# Mutations in an antibody Fv modelled against an integrase catalytic domain-containing protein

The target is an integrase catalytic domain-containing protein from Bacilli.

Target sequence: MIHYRKILELHDEGISFRGISASTGNSRQKVTEIIGLAERKGLVCPLEEEMTDKWIEEFLFPEKSLEGSGRQPLDFDYIHKELAKPNVTLSLLHHEYEAACRANQKIPYSYRSFLRHYSRYDYLLFSNRSQWMA

Starting Fv, with heavy (H:) and light (L:) chains each numbered sequentially: VH: EVQLVESGGDLVKPGGSLKLSCAASRFIIEEHSMSWVRQTPDKRLEWVATIFMWDGEIYYPDSVKGRFTISRDNAKNTLYLQMSSLRSEDTAMYYCARQKWGAFDYWGQGTSVTVSS VL: DVVMTQTPLSLPVSLGDQASISCRSSQSLAFFKNNHFLHWYLQKPGQSPKVLMYKATYRASGVSDRFSGSGSGTDFTLKISRVEAEDLGVYFCSQNFYLPYTFGAGTKLELK

A model of the two together, with the target as the first chain:
């Protein structure tokens, strides 16, 4: 597992890409890609507690996390719209998603994975409306 | 520790051109997004240009788009602002700034540009 | 464009006073987990601006703990618990999440 948090935190501390490469054991090319994507996608330090190395990897390189999983896809646009309604929670929506997955004989995402994927979607909505979308 | 030194500011007539330079020391300019910010005579700050690290994408506000070009020479560790079709409202102190996580964490001393007939 | 409105534009103080500077944005600057893309800069007389605060509440390196930032959404405040002579100058807030990047008009902190 690449230590994405450490890479971003070392950059925040002013360590050069060579220093980060040596300290984390990643190539300078990989360090550059990670920091550059983080800057472009609006992922900034200090990092939130929930932004684990796995969360960051899936945020920066999303096509590997969702594609070909064998699980029922998440309808993020639907989930986002439903959360605006009174008394609708992510727990409720996950329960409904699980029921739909069972009816379709599909493996559901766990509640933890469901929250993680929605958290990234919600963050991307702000990033996609930022200076980097113009 | 980090230093940014702007140069090339001058008095120019409307419609003229000018190229500003910003020499960076004690950091590698290619590893950071870099910006130009100007301070007009009324002391207001206005963002002018950004070149992003890694992909090199460039952004300008509408007020200078098409007239100003930001660039860098990594071998010289230097940022540039090529200005053309200058107008009186471009009169300002021009600062080179390093960008980290979107904030301008280091600024140079500035170079003065006056556009007057 | 996101408009940044600072109040007051001039803030006369005596050394040792507490000072409070307001910044209001025309759009929410909140992002994930109630963090805000709002920054503070200080321009001392005859100098270029220098970063003072990141993301509303985080002090830049070397900045005294007499400075504190607060606020949420569209309303932000910078406080100085005890003004010293080196604090005098013009304070700018800025946002850099939406293009174009925009700054407040500045608040001049000056002696009475």
């Amino acid at each position: 597992m690449i230590h994405y948090r450490k890479i971003l935190e070392l950059h925040d501390e002013g360590i050069s890409f060579r220093g980060i490469s040596a300290s984390t054991g990643n190539s300078r090319q990989k360090v550059t890609e990670i920091i550059g994507l983080a800057e472009r996608k609006g992922l900034v330090c200090p990092l939130e507690e929930e932004m684990t190395d796995k969360w960051i990897e899936e945020f920066l390189f999303p096509e590997k996390s969702l594609e070909g999983s064998g699980r029922q896809p998440l309808d993020f646009d639907y989930i986002h719209k439903e959360l605006a309604k009174p008394n609708v929670t992510l727990s409720l929506l996950h329960h409904e998603y699980e029921a739909a997955c069972r009816a379709n004989q599909k493996i559901p995402y766990s509640y933890r994975s469901f929250l993680r994927h929605y958290s990234r979607y919600d963050y991307l909505l702000f990033s996609n409306r930022s200076q980097w979308m113009a | 520790e980090v230093q940014l030194v702007e140069s090339g500011g001058d008095l120019v007539k409307p419609g003229g051109s000018l190229k500003l330079s910003c020499a960076a020391s004690r950091f590698i300019i290619e590893e950071h997004s870099m910006s130009w910010v100007r301070q007009t005579p009324d002391k207001r700050l206005e963002w002018v240009a950004t070149i992003f690290m890694w992909d090199g994408e460039i952004y300008y506000p509408d007020s200078v788009k098409g007239r100003f070009t930001i660039s860098r020479d990594n071998a010289k560790n230097t940022l540039y602002l090529q200005m053309s079709s200058l107008r009186s409202e471009d009169t300002a102190m021009y600062y080179c700034a390093r960008q980290k996580w979107g904030a301008f964490d280091y600024w140079g001393q500035g170079t003065s540009v006056t556009v007057s007939s | 464009d996101v408009v940044m409105t600072q109040t007051p534009l001039s803030l006369p103080v005596s050394l040792g006073d507490q000072a409070s500077i307001s910044c209001r944005s025309s759009q929410s600057l909140a992002f994930f987990k109630n963090n805000h893309f709002l920054h503070w800069y200080l321009q001392k007389p005859g100098q270029s601006p220098k970063v003072l605060m990141y993301k509303a509440t985080y002090r830049a390196s070397g900045v005294s703990d007499r400075f504190s930032g607060s606020g949420s959404g569209t309303d932000f405040t910078l406080k100085i618990s005890r003004v010293e002579a080196e604090d005098l100058g013009v304070y700018f807030c800025s946002q850099n999440f939406y293009l174009p990047y925009t700054f407040g008009a500045g608040t001049k902190l000056e002696l009475k």

Nothing here rests on binding measurements; every structure and outcome is a computed prediction.

## H: tryptophan 101 to leucine

Changing H: tryptophan 101 to leucine in CDR-H3 is predicted to be harmful. H:Trp101 lies against target His11, Asp12, Glu39, Val44 and Cys45, hydrogen bonds to Asp12, and bonds through its backbone to Glu39. The mutant cannot be placed reliably, plausibly because leucine lacks both the breadth of the indole ring and its NH donor. The starting design remains the incumbent.

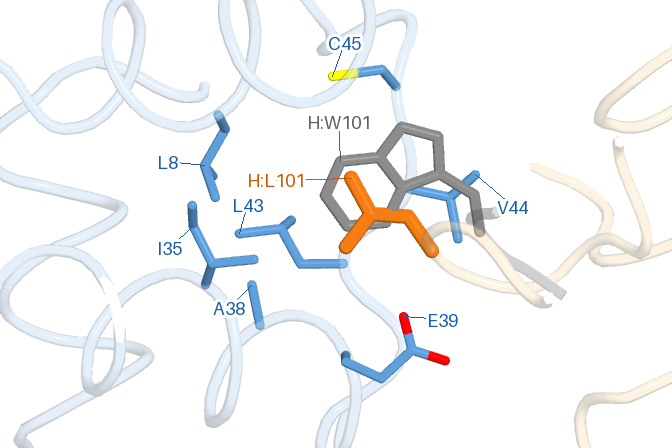
H: tryptophan 101 to leucine, with the old side chain gray, the new one orange, and target residues including Ile35, Glu39 and Val44 blue. Here and below, any dashes link polar atoms that lie close in one sampled model; only those that persist from model to model count as bonds in the text.

## H: isoleucine 28 to valine

The mutation of H: isoleucine 28 to valine in CDR-H1 leaves the ranking essentially unchanged. Isoleucine only grazes target Arg18, and valine makes no lasting contact. So peripheral a side chain can apparently spare a carbon. The incumbent stays.

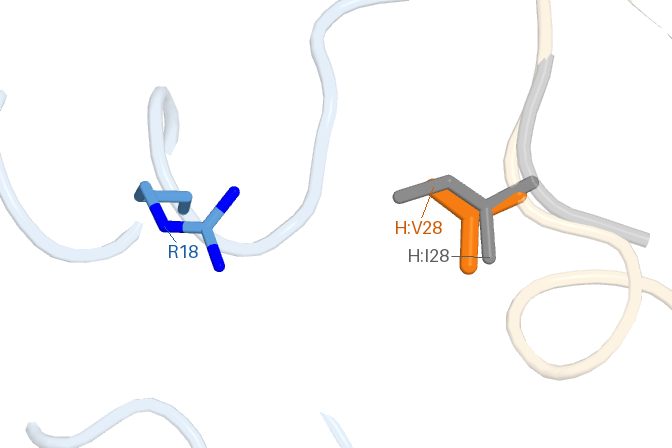
H: isoleucine 28 to valine, beside target Arg18.

## L: phenylalanine 32 to lysine and L: tyrosine 98 to glutamine

Together, L: phenylalanine 32 to lysine (CDR-L1) and L: tyrosine 98 to glutamine (CDR-L3) rank worse. L:Phe32 rests on target Glu48, Glu50, Met51 and Tyr123. Lysine forms salt bridges with Glu50 and Asp122 instead, while neighboring L:Lys33 loses its own bridge to Glu50. Glutamine gives up the tyrosine's contact with target Arg129.

The new ion pairs may not repay the lost aromatic packing, but the two effects cannot be separated. Neither mutation is kept.

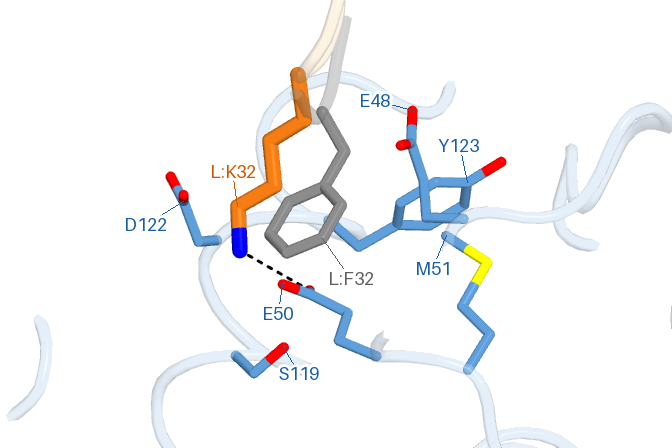
L: phenylalanine 32 to lysine, with target Glu48, Glu50, Met51, Asp122 and Tyr123.

## H: methionine 53 to phenylalanine

Predicted affinity is higher with H: methionine 53 to phenylalanine in CDR-H2. Methionine touches target Phe17 and Ile35; phenylalanine retains both and extends to Gly36 and Glu39. Nearby, H:Trp54 trades target Thr32 and Glu33 for Glu39. A rigid ring probably covers this helical surface better than a flexible chain, since the glycine leaves room for close approach. This mutant becomes the incumbent.

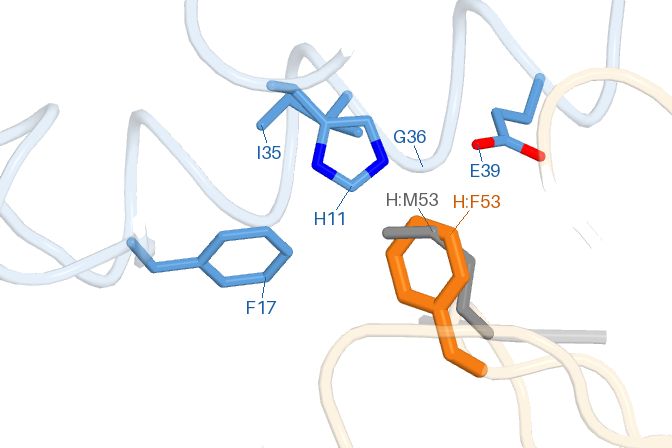
H: methionine 53 to phenylalanine, with target Phe17, Ile35, Gly36 and Glu39.

## L: lysine 33 to phenylalanine

In CDR-L1, L: lysine 33 to phenylalanine is predicted to destabilize the complex. The salt bridge to target Glu50 gives way to packing against Glu48, Glu50, Met51, Trp55 and Tyr123. Meanwhile L:Phe31 loses Tyr123, and L:Phe32 loses both glutamates. The new ring seems to take over its neighbors' contacts while removing a charge suited to an acidic patch. Lysine is retained.

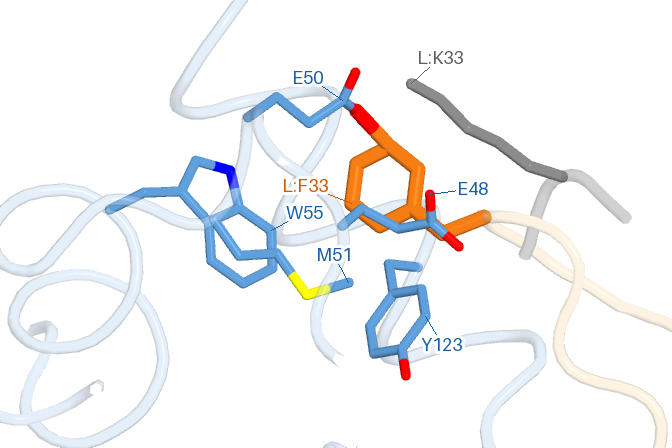
L: lysine 33 to phenylalanine, with target Glu48, Glu50, Met51, Trp55 and Tyr123.

## L: asparagine 35 to serine

Swapping L: asparagine 35 to serine, also in CDR-L1, is predicted to be harmless. Both residues hydrogen bond to target Glu48, so a hydroxyl appears to serve as well as an amide. With no gain, the incumbent stands.

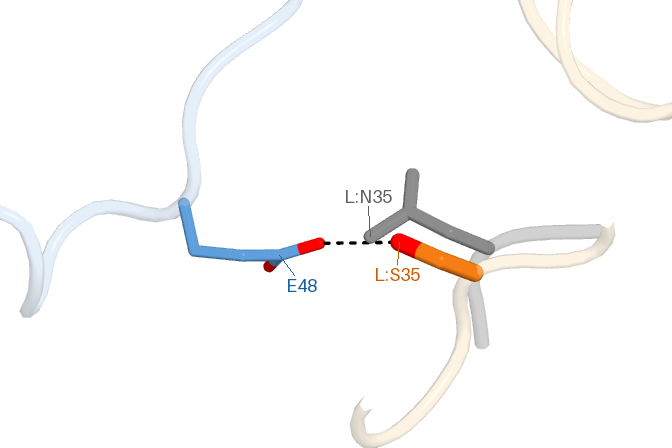
L: asparagine 35 to serine, beside target Glu48.

## H: glutamate 31 to serine

The mutant carrying H: glutamate 31 to serine in CDR-H1 ranks far worse. Glutamate leans on target Phe17 and hydrogen bonds to its backbone; with serine, no dependable binding arrangement emerges. Phe17 begins a helix, where free backbone NH groups welcome a carboxylate, and serine probably lacks the reach and charge to substitute. Glutamate stays.

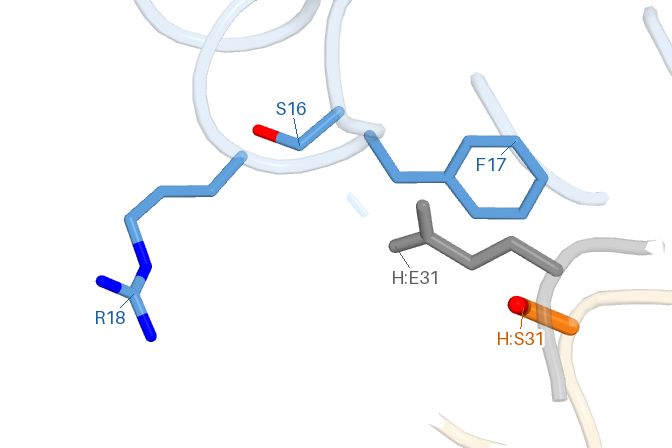
H: glutamate 31 to serine, with target Ser16, Phe17 and Arg18.

## H: histidine 32 to tyrosine and L: phenylalanine 31 to leucine

Combining H: histidine 32 to tyrosine (CDR-H1) with L: phenylalanine 31 to leucine (CDR-L1) is predicted to be helpful. Histidine only brushes target His11, whereas the larger tyrosine settles against it. Leucine keeps the phenylalanine's contacts with target Phe126 and Ser127 but lets go of Gly42 and Tyr123. Firmer packing on His11 could explain the gain, although this mutant cannot apportion the credit. Both mutations enter the incumbent.

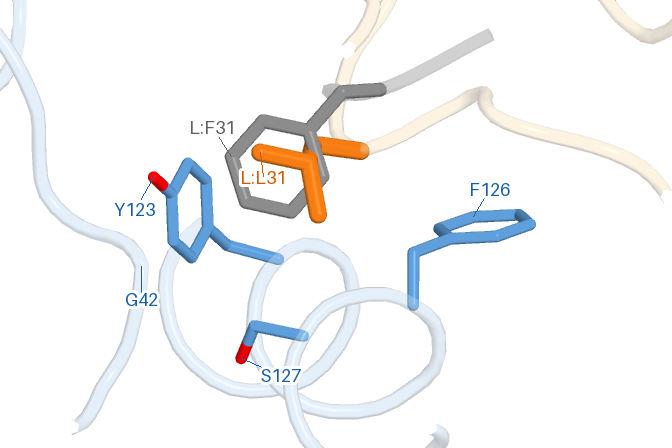
L: phenylalanine 31 to leucine, with target Gly42, Tyr123, Phe126 and Ser127.

## L: phenylalanine 37 to asparagine

With L: phenylalanine 37 to asparagine in CDR-L1, predicted affinity is much lower. The ring only skims target Gly42 and Val44, and asparagine adds a hydrogen bond to the Gly42 backbone. However, the antibody shifts on the target: H:Glu31 loses its bond to Phe17, and H:Tyr32 leaves His11. New contacts, including a bond from H:Ser33 to target Glu39, apparently fail to compensate. The mutation is discarded.

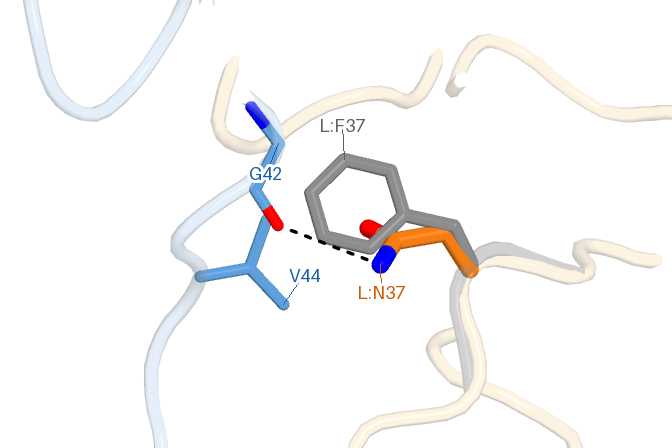
L: phenylalanine 37 to asparagine near target Gly42 and Val44, with the old binder laid onto the new pose.

## L: phenylalanine 32 to proline

Mutating L: phenylalanine 32 to proline makes no appreciable difference to the ranking. In the incumbent, this CDR-L1 residue packs only on target Tyr123, and proline does likewise. A compact nonpolar ring seems sufficient here. The incumbent is unchanged.

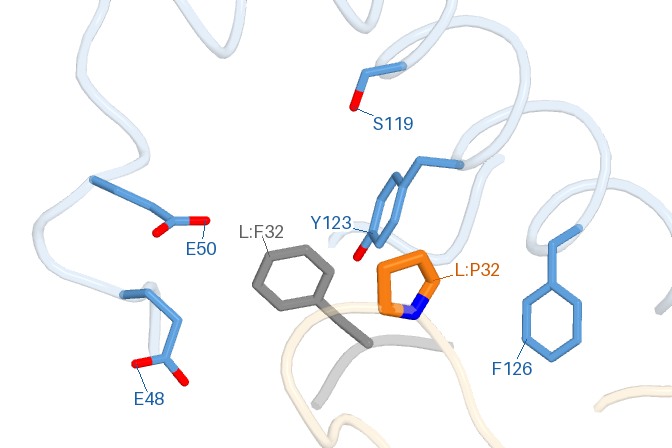
L: phenylalanine 32 to proline, with target residues including Tyr123 and Phe126.

## L: leucine 31 to phenylalanine and L: phenylalanine 37 to leucine

The CDR-L1 pair L: leucine 31 to phenylalanine and L: phenylalanine 37 to leucine is predicted to be neutral. The restored L:Phe31 adds target Lys41 and Gly42 to its contacts with Phe126 and Ser127, while L:Leu37 has no persistent target partner.

Unlike asparagine, leucine is tolerated at L:37, so nonpolar character may matter more there than direct contact. The paired mutations could also offset each other. Neither is carried forward.

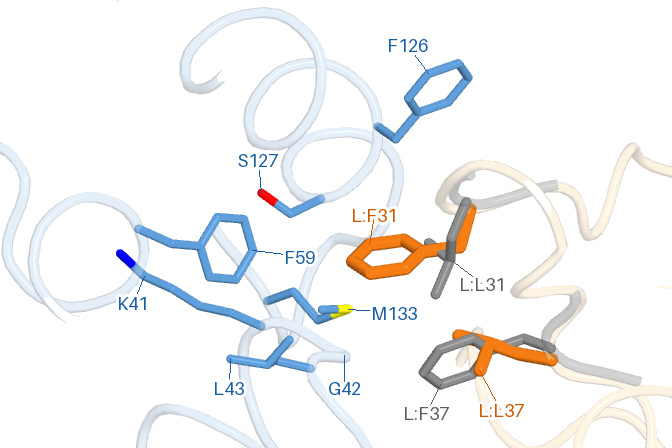
L: leucine 31 to phenylalanine and L: phenylalanine 37 to leucine, with target Lys41, Gly42, Phe126 and Ser127.

## H: tryptophan 54 to serine

In CDR-H2, H: tryptophan 54 to serine ranks level with the incumbent. Tryptophan spans target Gly36, Glu39, Arg40 and Trp132, while serine touches only Gly36. Polar contacts may make up the difference: H:Asp55 gains a salt bridge to Arg40, and H:Ser33 a hydrogen bond to Glu39. Tryptophan is kept, though its broad footprint appears replaceable.

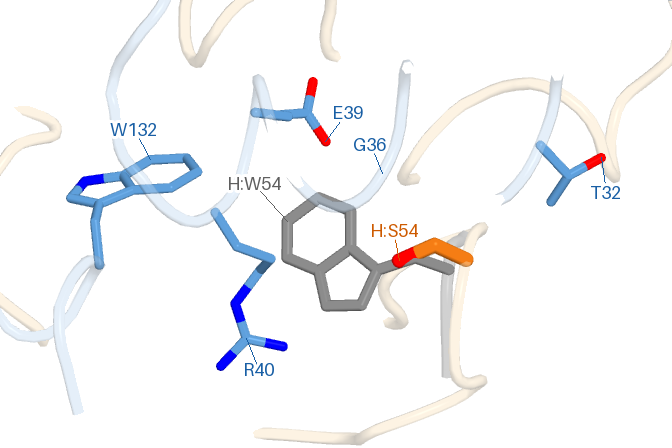
H: tryptophan 54 to serine, with target Gly36, Glu39, Arg40 and Trp132.

## H: tyrosine 32 to asparagine

Predicted affinity is lower after H: tyrosine 32 to asparagine in CDR-H1. Packing on target His11 dwindles to a glancing touch, and new contacts between H:Lys100 and His11 do not rescue the mutant. Both asparagine and the original histidine engage His11 poorly, suggesting that this position benefits from the larger ring. Tyrosine remains.

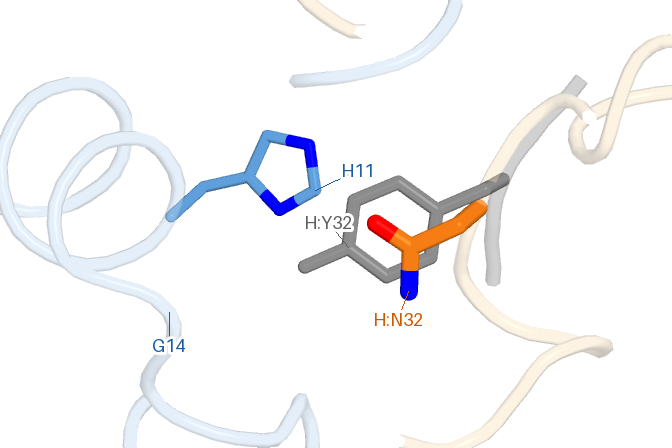
H: tyrosine 32 to asparagine, with target His11 and Gly14.

## H: glycine 102 to leucine

Changing H: glycine 102 to leucine in CDR-H3 is predicted to stabilize the complex. Glycine has no stable target contact, whereas leucine packs against target Glu39 and hydrogen bonds to it through its own backbone. Adjacent H:Trp101 gains target Ile35, although H:Phe53 relinquishes Glu39. Leucine may both fill empty space and restrain the loop in a useful conformation. This mutant becomes the incumbent.

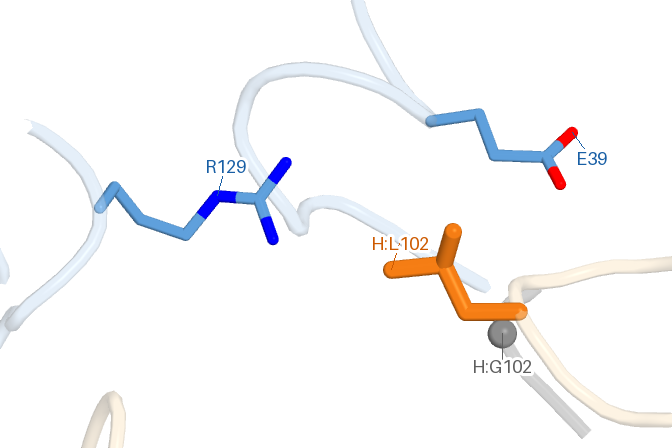
H: glycine 102 to leucine, with target Glu39 and Arg129.

## The resulting design

The best design overall carries H:Tyr32, H:Phe53, H:Leu102 and L:Leu31. It ranks far better than the start, and its interface is modelled with confidence.

Final sequence: VH: EVQLVESGGDLVKPGGSLKLSCAASRFIIEEYSMSWVRQTPDKRLEWVATIFFWDGEIYYPDSVKGRFTISRDNAKNTLYLQMSSLRSEDTAMYYCARQKWLAFDYWGQGTSVTVSS VL: DVVMTQTPLSLPVSLGDQASISCRSSQSLALFKNNHFLHWYLQKPGQSPKVLMYKATYRASGVSDRFSGSGSGTDFTLKISRVEAEDLGVYFCSQNFYLPYTFGAGTKLELK

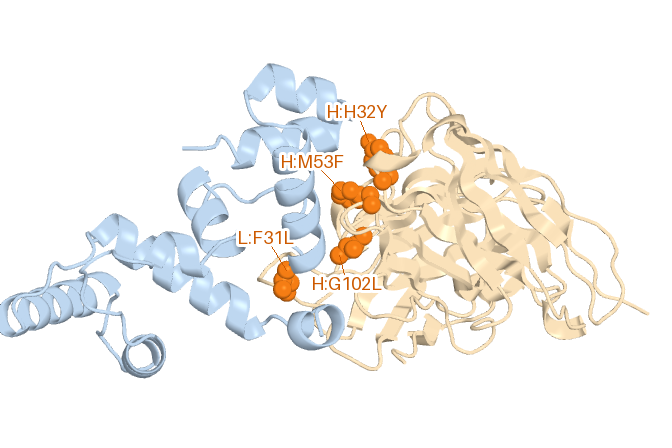
The final complex, with the target pale blue, the binder pale orange, and side chains that differ from the start as orange spheres.

## What the predictions favor

The heavy chain supplies the apparent anchors. The predictions favor tryptophan at H:101, lying across target Leu8, His11, Asp12, Ile35, Glu39, Val44 and Cys45, and glutamate at H:31, bonded to the Phe17 backbone. Around these, they favor large aromatic or aliphatic side chains: tyrosine at H:32 against His11, phenylalanine at H:53 over Phe17, Ile35 and Gly36, and leucine at H:102 against Glu39.

On the light chain, they prefer lysine to phenylalanine at L:33, near the target's acidic loop, and lean toward nonpolar residues at L:31, L:32 and L:37. There is latitude at H:28, H:54 and L:35.

The modelled results argue against shrinking the anchors, crowding CDR-L1 with another ring, or accepting a local hydrogen bond that comes with a shift away from target Phe17 and His11.